Minibinder mutations against the vacuolar ATPase F subunit

The target is the vacuolar H+-transporting two-sector ATPase F subunit from Methanomicrobiales: MRIIAIGDRATTLLCRLAGIEDVIRCEDGDEAEEALREALGDNTIGIILILDRYQEEILPLLSDHGRSDAVYPAVIAIPGPGGPFGGEDAVTAAIRRVAGKGMPG

The starting design is an 88-residue minibinder: PSVEEFRRLAEIVHKGEKGSPDVEEAIRRLLEAAEMADNMSAEEIRKRIQAGFEALGMPSEERDKKLEKISKEDLVGVVKTFVYIMAQ

The predicted pose of the binder on its target:
């Protein structure tokens, strides 16, 4: 199963440096929502890393995915170069519903 | 922190028990390093990114060559992101 990273310039660059070949660099949250929607429908993907600051655009998809009976992919929110996104408790909660303990640690 | 100290701090966070005093202090010092990244040269940042991956057991000559082609602005973003992910 594949890992895909959806994020900004710095986040995707770091992911490629870490050996993740499937990265999607987005210019804004609308592009990230589109990329997330496509990735959620691709059953070859086991893990999705996504930049947490896209919260407003992606939260509905994360909520729908968390309530479905889909087993995977696991969606993990990651911080970007500006640090953890402030109001991201809702994104973390949606990811927890999908992946159980989706928070690092 | 020096390159060697950055590597040690990253190793402590990677191998240590989350929440322990040693890990929490290492995270704090790494976060300080991330705040200083704008004031570092590209070479100083590249070495710390390399040290971070070495601390995770992931050394790579291929990655090191790619790092040489990356602008300072991007290297700042990369090292900050690396540290923030470790701090999670």
């Amino acid at each position: 199963m594949r890992i895909i990273a959806i994020g900004d310039r710095a986040t995707t660059l770091l992911c490629r440096l870490a050996g993740i070949e499937d990265v999607i660099r987005c210019e804004d949250g609308d592009e990230a929502e589109e990329a997330l929607r496509e990735a959620l429908g691709d059953n070859t993907i086991g893990i999705i890393l996504i930049l947490d600051r896209y919260q407003e655009e992606i939260l509905p998809l994360l909520s729908d995915h968390g309530r479905s009976d889909a087993v995977y992919p696991a969606v993990i929110a990651i911080p970007g170069p500006g640090g953890p996104f402030g109001g991201e408790d809702a994104v973390t909660a949606a990811i927890r519903r999908v992946a159980g303990k989706g928070m690092p640690g | 922190p020096s390159v060697e100290e950055f590597r040690r701090l990253a190793e402590i966070v990677h191998k240590g028990e989350k929440g322990s005093p040693d890990v929490e202090e290492a995270i704090r010092r790494l976060l300080e390093a991330a705040e200083m990244a704008d004031n570092m040269s590209a070479e100083e940042i590249r070495k710390r990114i390399q040290a971070g991956f070495e601390a995770l057991g992931m050394p790579s000559e291929e990655r090191d060559k790619k790092l040489e082609k990356i602008s300072k602005e991007d290297l700042v973003g990369v090292v900050k992101t690396f540290v923030y992910i470790m701090a999670q």

The site has two parts. A target helix presents a hydrophobic patch of Leu13, Leu14, Leu17 and Ala18, with Arg9 at one end. Nearby, a strand carrying Ile78 leads into a loop of prolines and glycines, Pro79 to Pro84. The binder meets these with its third, fourth and fifth helices and their connecting loops. All structures here are computed, so every effect on binding is a prediction rather than a measurement. Each mutant is made from, and compared with, the best design so far, called the baseline.

1. Isoleucine in place of Phe82, which lies in the binder's fifth helix against target Leu14, is predicted to diminish binding greatly. The mutant has no reliable placement on the target. A shorter, branched side chain probably cannot fill the space the aromatic ring occupies.

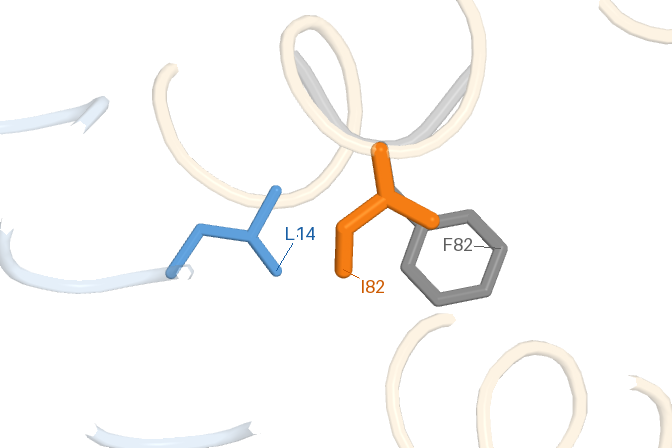
Isoleucine (orange) in place of Phe82 (gray), overlaid on the baseline pose with target Leu14 (blue). The close-ups each come from a single predicted structure, whose polar contacts are dashed; the text goes by what most predictions agree on, which may be fewer bonds.

2. Tyrosine goes in place of Asp74, a fifth-helix residue that forms a salt bridge with target Arg9 and touches Leu13. The mutant is a far poorer predicted binder. Its position on the target is uncertain, plausibly because Arg9 has lost its negatively charged partner.

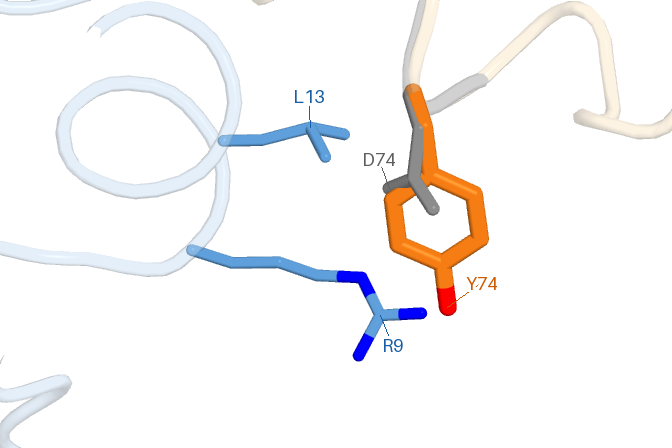
Tyrosine in place of Asp74, overlaid on the baseline pose with target Arg9 and Leu13.

3. Leucine in place of Ile70, a loop residue resting on target Leu13 and Leu17, is expected to hurt badly. No dependable bound arrangement emerges. The two side chains match in size and are both hydrophobic, so the position of the branch seems to matter.

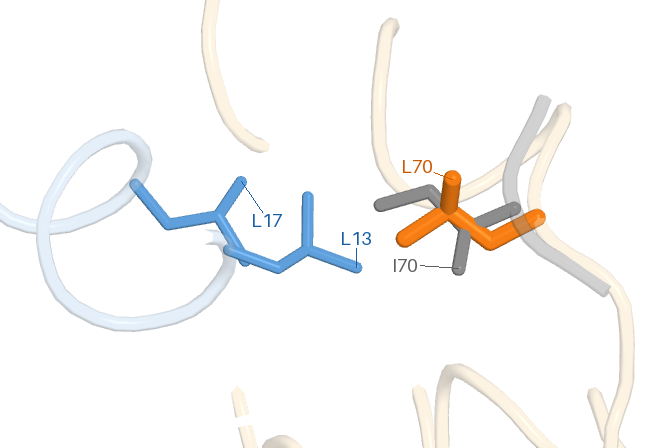
Leucine in place of Ile70, overlaid on the baseline pose with target Leu13 and Leu17.

4. Leucine goes in place of Asp74, the partner of target Arg9 and neighbor of Leu13. By the model, this mutant is much less likely to bind, and it docks in no convincing way. Together with the tyrosine result, this suggests that hydrophobic surface cannot substitute for the charge pair.

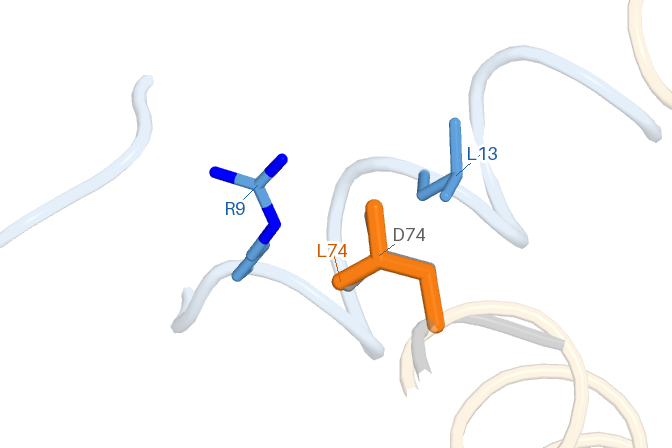
Leucine in place of Asp74, overlaid on the baseline pose with target Arg9 and Leu13.

5. Glutamine in place of Thr81, which contacts target Leu14 and Gly80 from the fifth helix, is predicted to boost binding. Gln81 keeps the Leu14 contact, lies against target Thr11, and hydrogen-bonds to Thr11 and the backbone of Pro79. Its longer reach appears to link both parts of the site, outweighing a lost contact between binder Val78 and target Leu17. This mutant becomes the baseline.

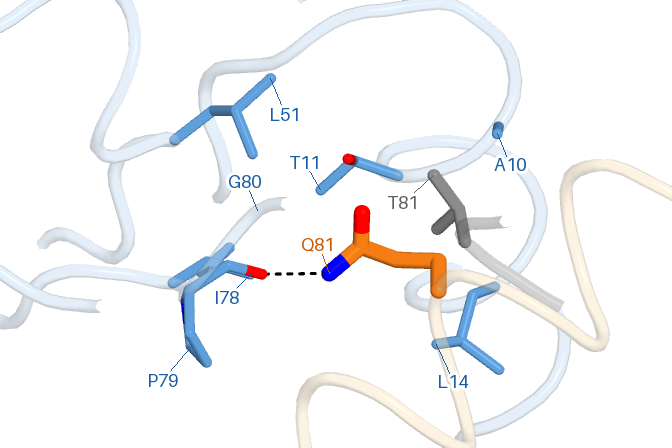
Glutamine in place of Thr81, with target residues including Thr11, Leu14, Pro79 and Gly80.

6. Tyrosine goes in place of Phe53, whose ring extends from the third helix onto target Leu14, Leu17 and Ala18. The mutant is predicted to bind far more weakly. The binder shifts, and Tyr53 holds no consistent target contact. The hydrophobic patch probably offers the added hydroxyl neither room nor a hydrogen-bond partner.

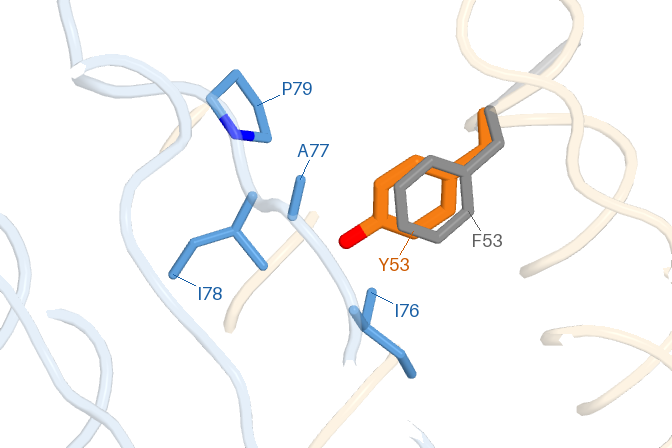
Tyrosine in place of Phe53, with target Ile76, Ala77, Ile78 and Pro79.

7. Tyrosine goes in place of Arg63, a fourth-helix residue that lies along target Leu17 and hydrogen-bonds to its backbone. The mutation is expected to hurt. Tyr63 still touches Leu17 but makes no hydrogen bond to it, which is the likely cost.

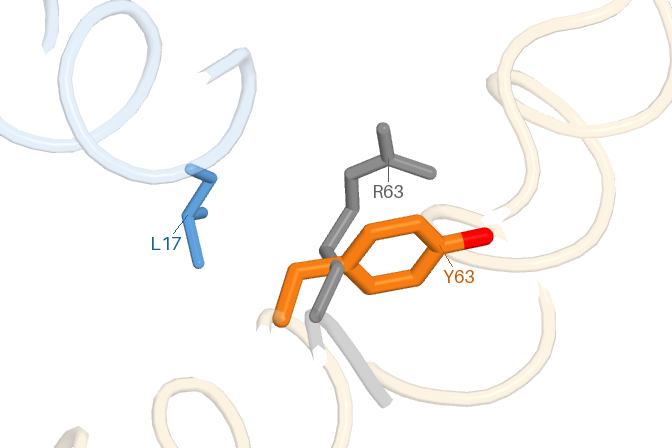
Tyrosine in place of Arg63, with target Leu17.

8. Tyrosine in place of Gln88, the binder's terminal residue, which in the baseline touches target Pro79 and Pro84, gives a poorer predicted binder. The ring keeps Pro84 but trades Pro79 for target Ala93. Contact with Pro79 may be the more useful of the two.

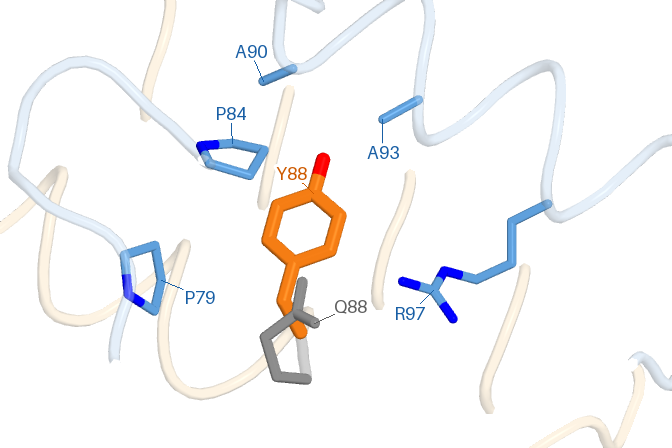
Tyrosine in place of Gln88, with target residues including Pro79, Pro84 and Ala93.

9. Arginine in place of Met58, a loop residue that grazes target Ala18, is predicted to diminish binding. Arg58 finds no lasting partner, and the binder moves. Binder Lys66 gains a salt bridge with target Glu21 but nears the like-charged Arg16, while binder Ile85 loses target Ile78. A charge seems ill suited to this edge of the hydrophobic patch.

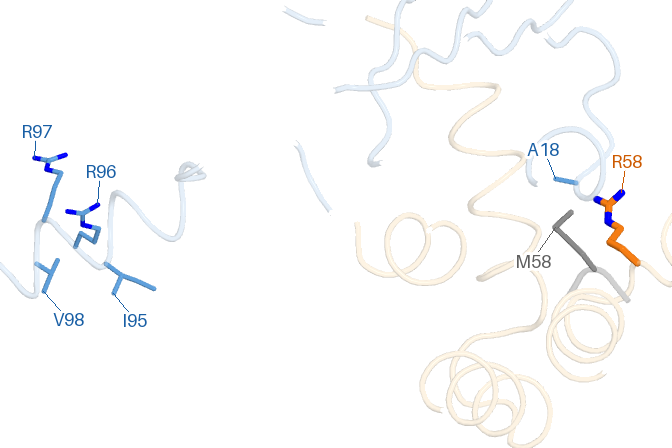
Arginine in place of Met58, with target Ala18 and Ile95 to Val98.

10. Leucine goes in place of Ile85, which sits against target Ile78 and Pro79 from the fifth helix. The mutant is predicted to bind more weakly. Leu85 touches the same residues, so the contacts do not explain the result, though isoleucine's shape may fit more closely.

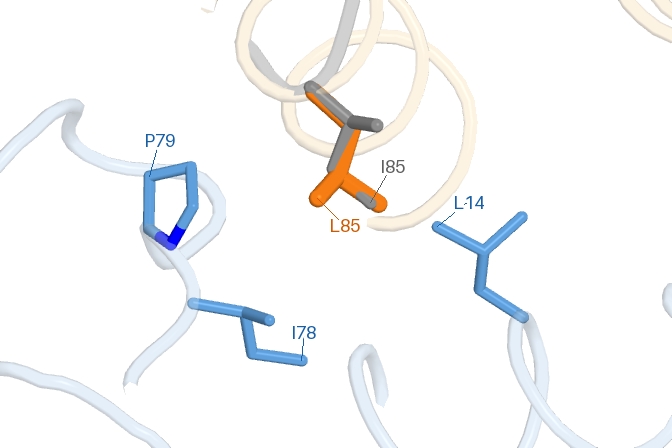
Leucine in place of Ile85, with target Leu14, Ile78 and Pro79.

11. Asparagine in place of Phe53, the ring covering target Leu14, Leu17 and Ala18, is expected to hurt severely. The model cannot place this mutant with confidence. A small polar amide presumably leaves the patch poorly covered and, like tyrosine, brings polarity to a nonpolar surface.

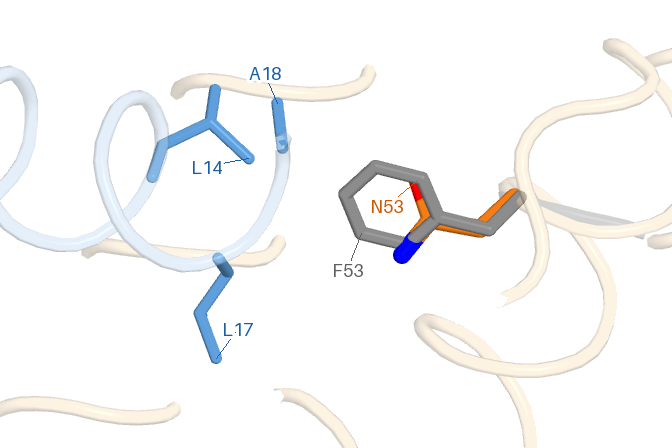
Asparagine in place of Phe53, overlaid on the baseline pose with target Leu14, Leu17 and Ala18.

12. Isoleucine in place of Met58, the loop residue in marginal contact with target Ala18, gives a better predicted binder. Ile58 touches Ala18 just as lightly, so the contacts offer no explanation. A hydrophobic side chain less flexible than methionine or arginine may steady the loop. The baseline now carries Ile58 and Gln81.

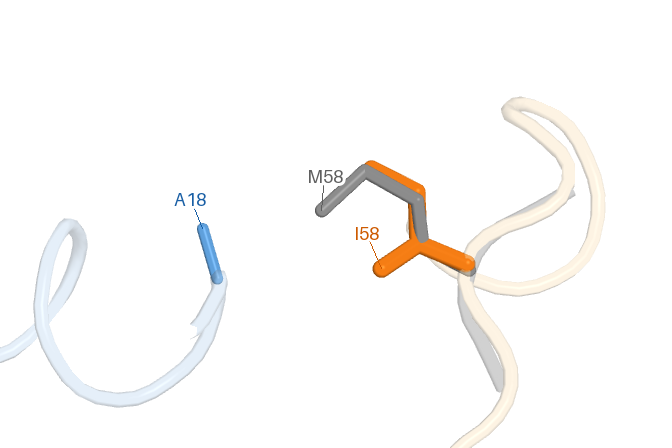
Isoleucine in place of Met58, with target Ala18.

13. Tyrosine in place of Phe82, which rests on target Leu14, leaves predicted binding about the same. Tyr82 only brushes Leu14. Set beside the isoleucine result, this suggests that the aromatic ring matters more than close contact with Leu14, perhaps by supporting the binder's own packing. The baseline keeps phenylalanine.

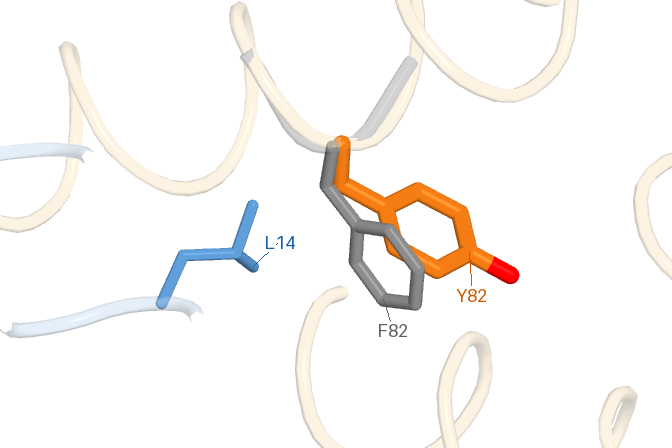
Tyrosine in place of Phe82, with target Leu14.

14. Phenylalanine goes in place of Arg63, which both touches target Leu17 and hydrogen-bonds to its backbone. By the model, the mutant is far less likely to bind. Phe63 stays against Leu17, and binder Lys66 joins it there, but the hydrogen bond is gone. Both aromatic mutants suggest that packing alone cannot replace it.

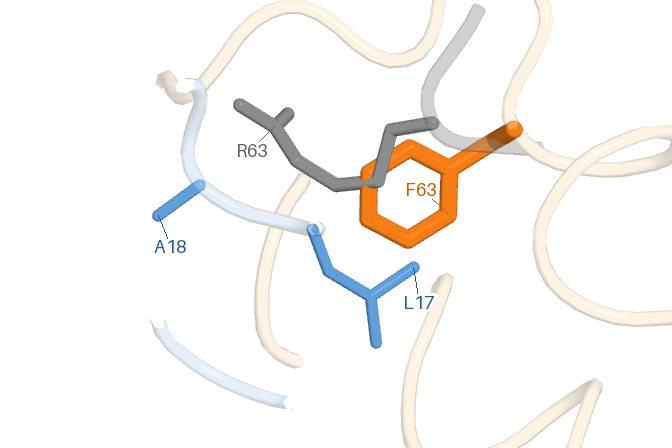
Phenylalanine in place of Arg63, with target Leu17 and Ala18.

15. Glutamate in place of Pro21, a second-helix residue with no regular target contact, is predicted to diminish binding sharply. Glu21 has no such contact either, yet the binder sits differently. The cause is unclear, although proline may help set the shape of the fold behind the interface.

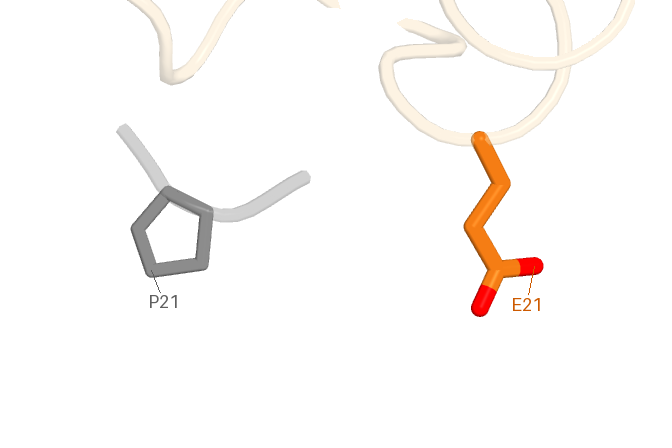
Glutamate in place of Pro21, with no target residue near enough to draw.

16. Isoleucine goes in place of Gly77, a fifth-helix residue just within reach of target Ala10 and Pro81. The mutation is expected to hurt. Ile77 settles against Pro81, but binder Phe53 no longer packs against target Leu14, nor binder Asp74 against target Arg9. Binder Gln81 also loses a hydrogen bond to the target's Thr11 backbone. The added bulk probably wedges the surfaces apart.

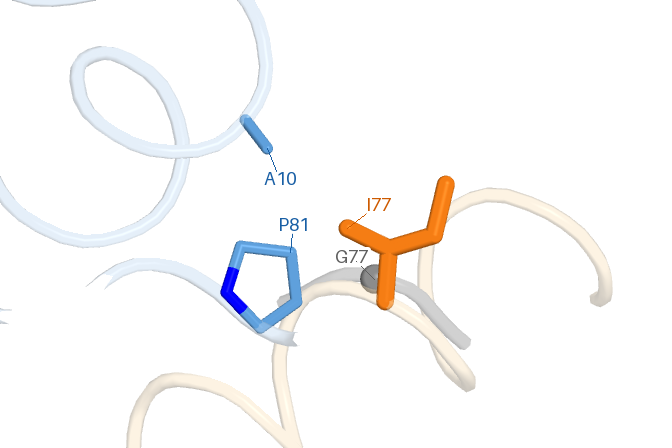
Isoleucine in place of Gly77, with target Ala10 and Pro81.

17. Alanine in place of Ile85, which meets target Ile78 and Pro79, gives a much poorer predicted binder. Ala85 hardly reaches Pro79, and the binder shifts. Its Gln88 gains target Pro84, but its Ile70 leaves target Leu13, and its Gln81 loses both target Gly80 and the Thr11 backbone bond. Isoleucine's bulk and shape seem to keep the fifth helix seated.

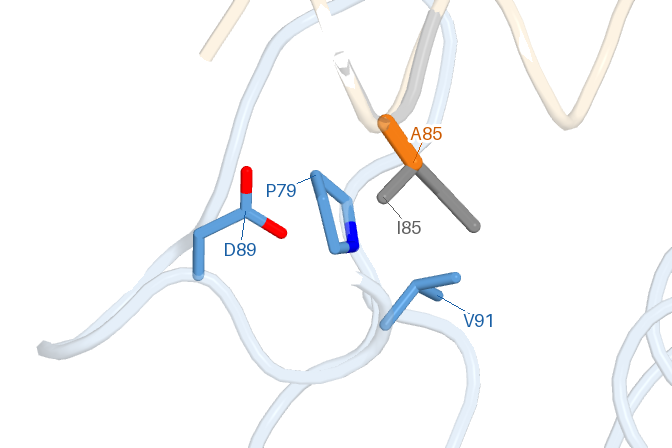
Alanine in place of Ile85, with target Pro79, Asp89 and Val91.

18. Asparagine goes in place of Gly19, a loop residue without persistent target contact. The mutant is predicted to bind more weakly. Asn19 also lacks a steady partner, but the binder repositions, bringing its Arg28 onto target Met103 and its Ile58 onto target Ala18. These gains do not explain the outcome; the loop may need glycine's backbone freedom.

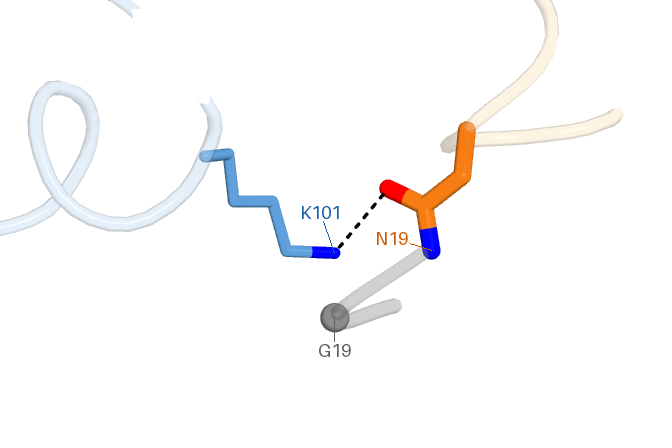
Asparagine in place of Gly19, with target Lys101.

19. Leucine in place of Arg48, a third-helix residue with no sustained target contact, is predicted to boost binding. Leu48 also stays off the target, but binder Ile58 now rests against target Ala18. The effect is probably indirect, perhaps through a steadier third helix and adjoining loop. The mutation is kept.

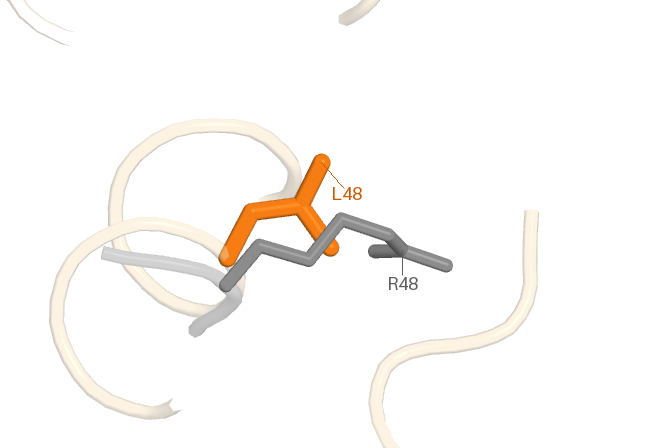
Leucine in place of Arg48, with no target residue near enough to draw.

The best design is mutant 19, with leucine in place of Arg48, isoleucine in place of Met58 and glutamine in place of Thr81. It is predicted to bind far more tightly than the starting design, and its interface is modelled with confidence.

Its sequence is: PSVEEFRRLAEIVHKGEKGSPDVEEAIRRLLEAAEMADNMSAEEIRKLIQAGFEALGIPSEERDKKLEKISKEDLVGVVKQFVYIMAQ

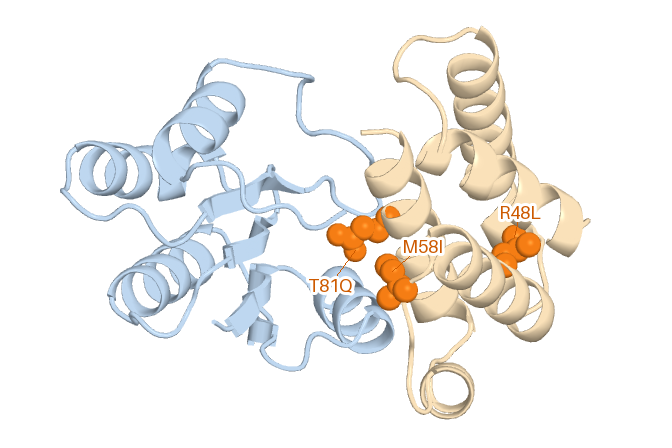
The final complex, with the target pale blue, the binder pale orange, and the mutated Leu48, Ile58 and Gln81 side chains as orange spheres.

The predictions favor a binder that covers the target's Leu13, Leu14, Leu17 and Ala18 with closely fitting hydrophobic side chains. On this scaffold that means phenylalanine at 53, isoleucine at 58 and 70, and an aromatic ring at 82. Isoleucine at 85 does the same job for target Ile78 and Pro79, with glutamine preferred to tyrosine at 88. Binder Leu67 and Val78 also line the patch, and Lys80 and Tyr84 lie along the target loop, but these positions are untested.

Around this core, the predictions favor specific polar partners: binder Asp74 for target Arg9, binder Arg63 for the backbone of target Leu17, and binder Gln81 spanning target Thr11 and Pro79. In the final model, binder Lys66 also pairs with target Glu21 and the Arg16 backbone. Away from the interface, leucine is preferred to arginine at 48, and Gly19 and Pro21 appear worth keeping.

The model argues against polar groups at binder position 53, arginine at 58, bulk at 77, a small side chain at 85, and hydrophobic or aromatic replacements at 63 and 74. Even leucine for isoleucine, at 70 or 85, is expected to hurt, which suggests that this surface selects for shape as well as hydrophobicity.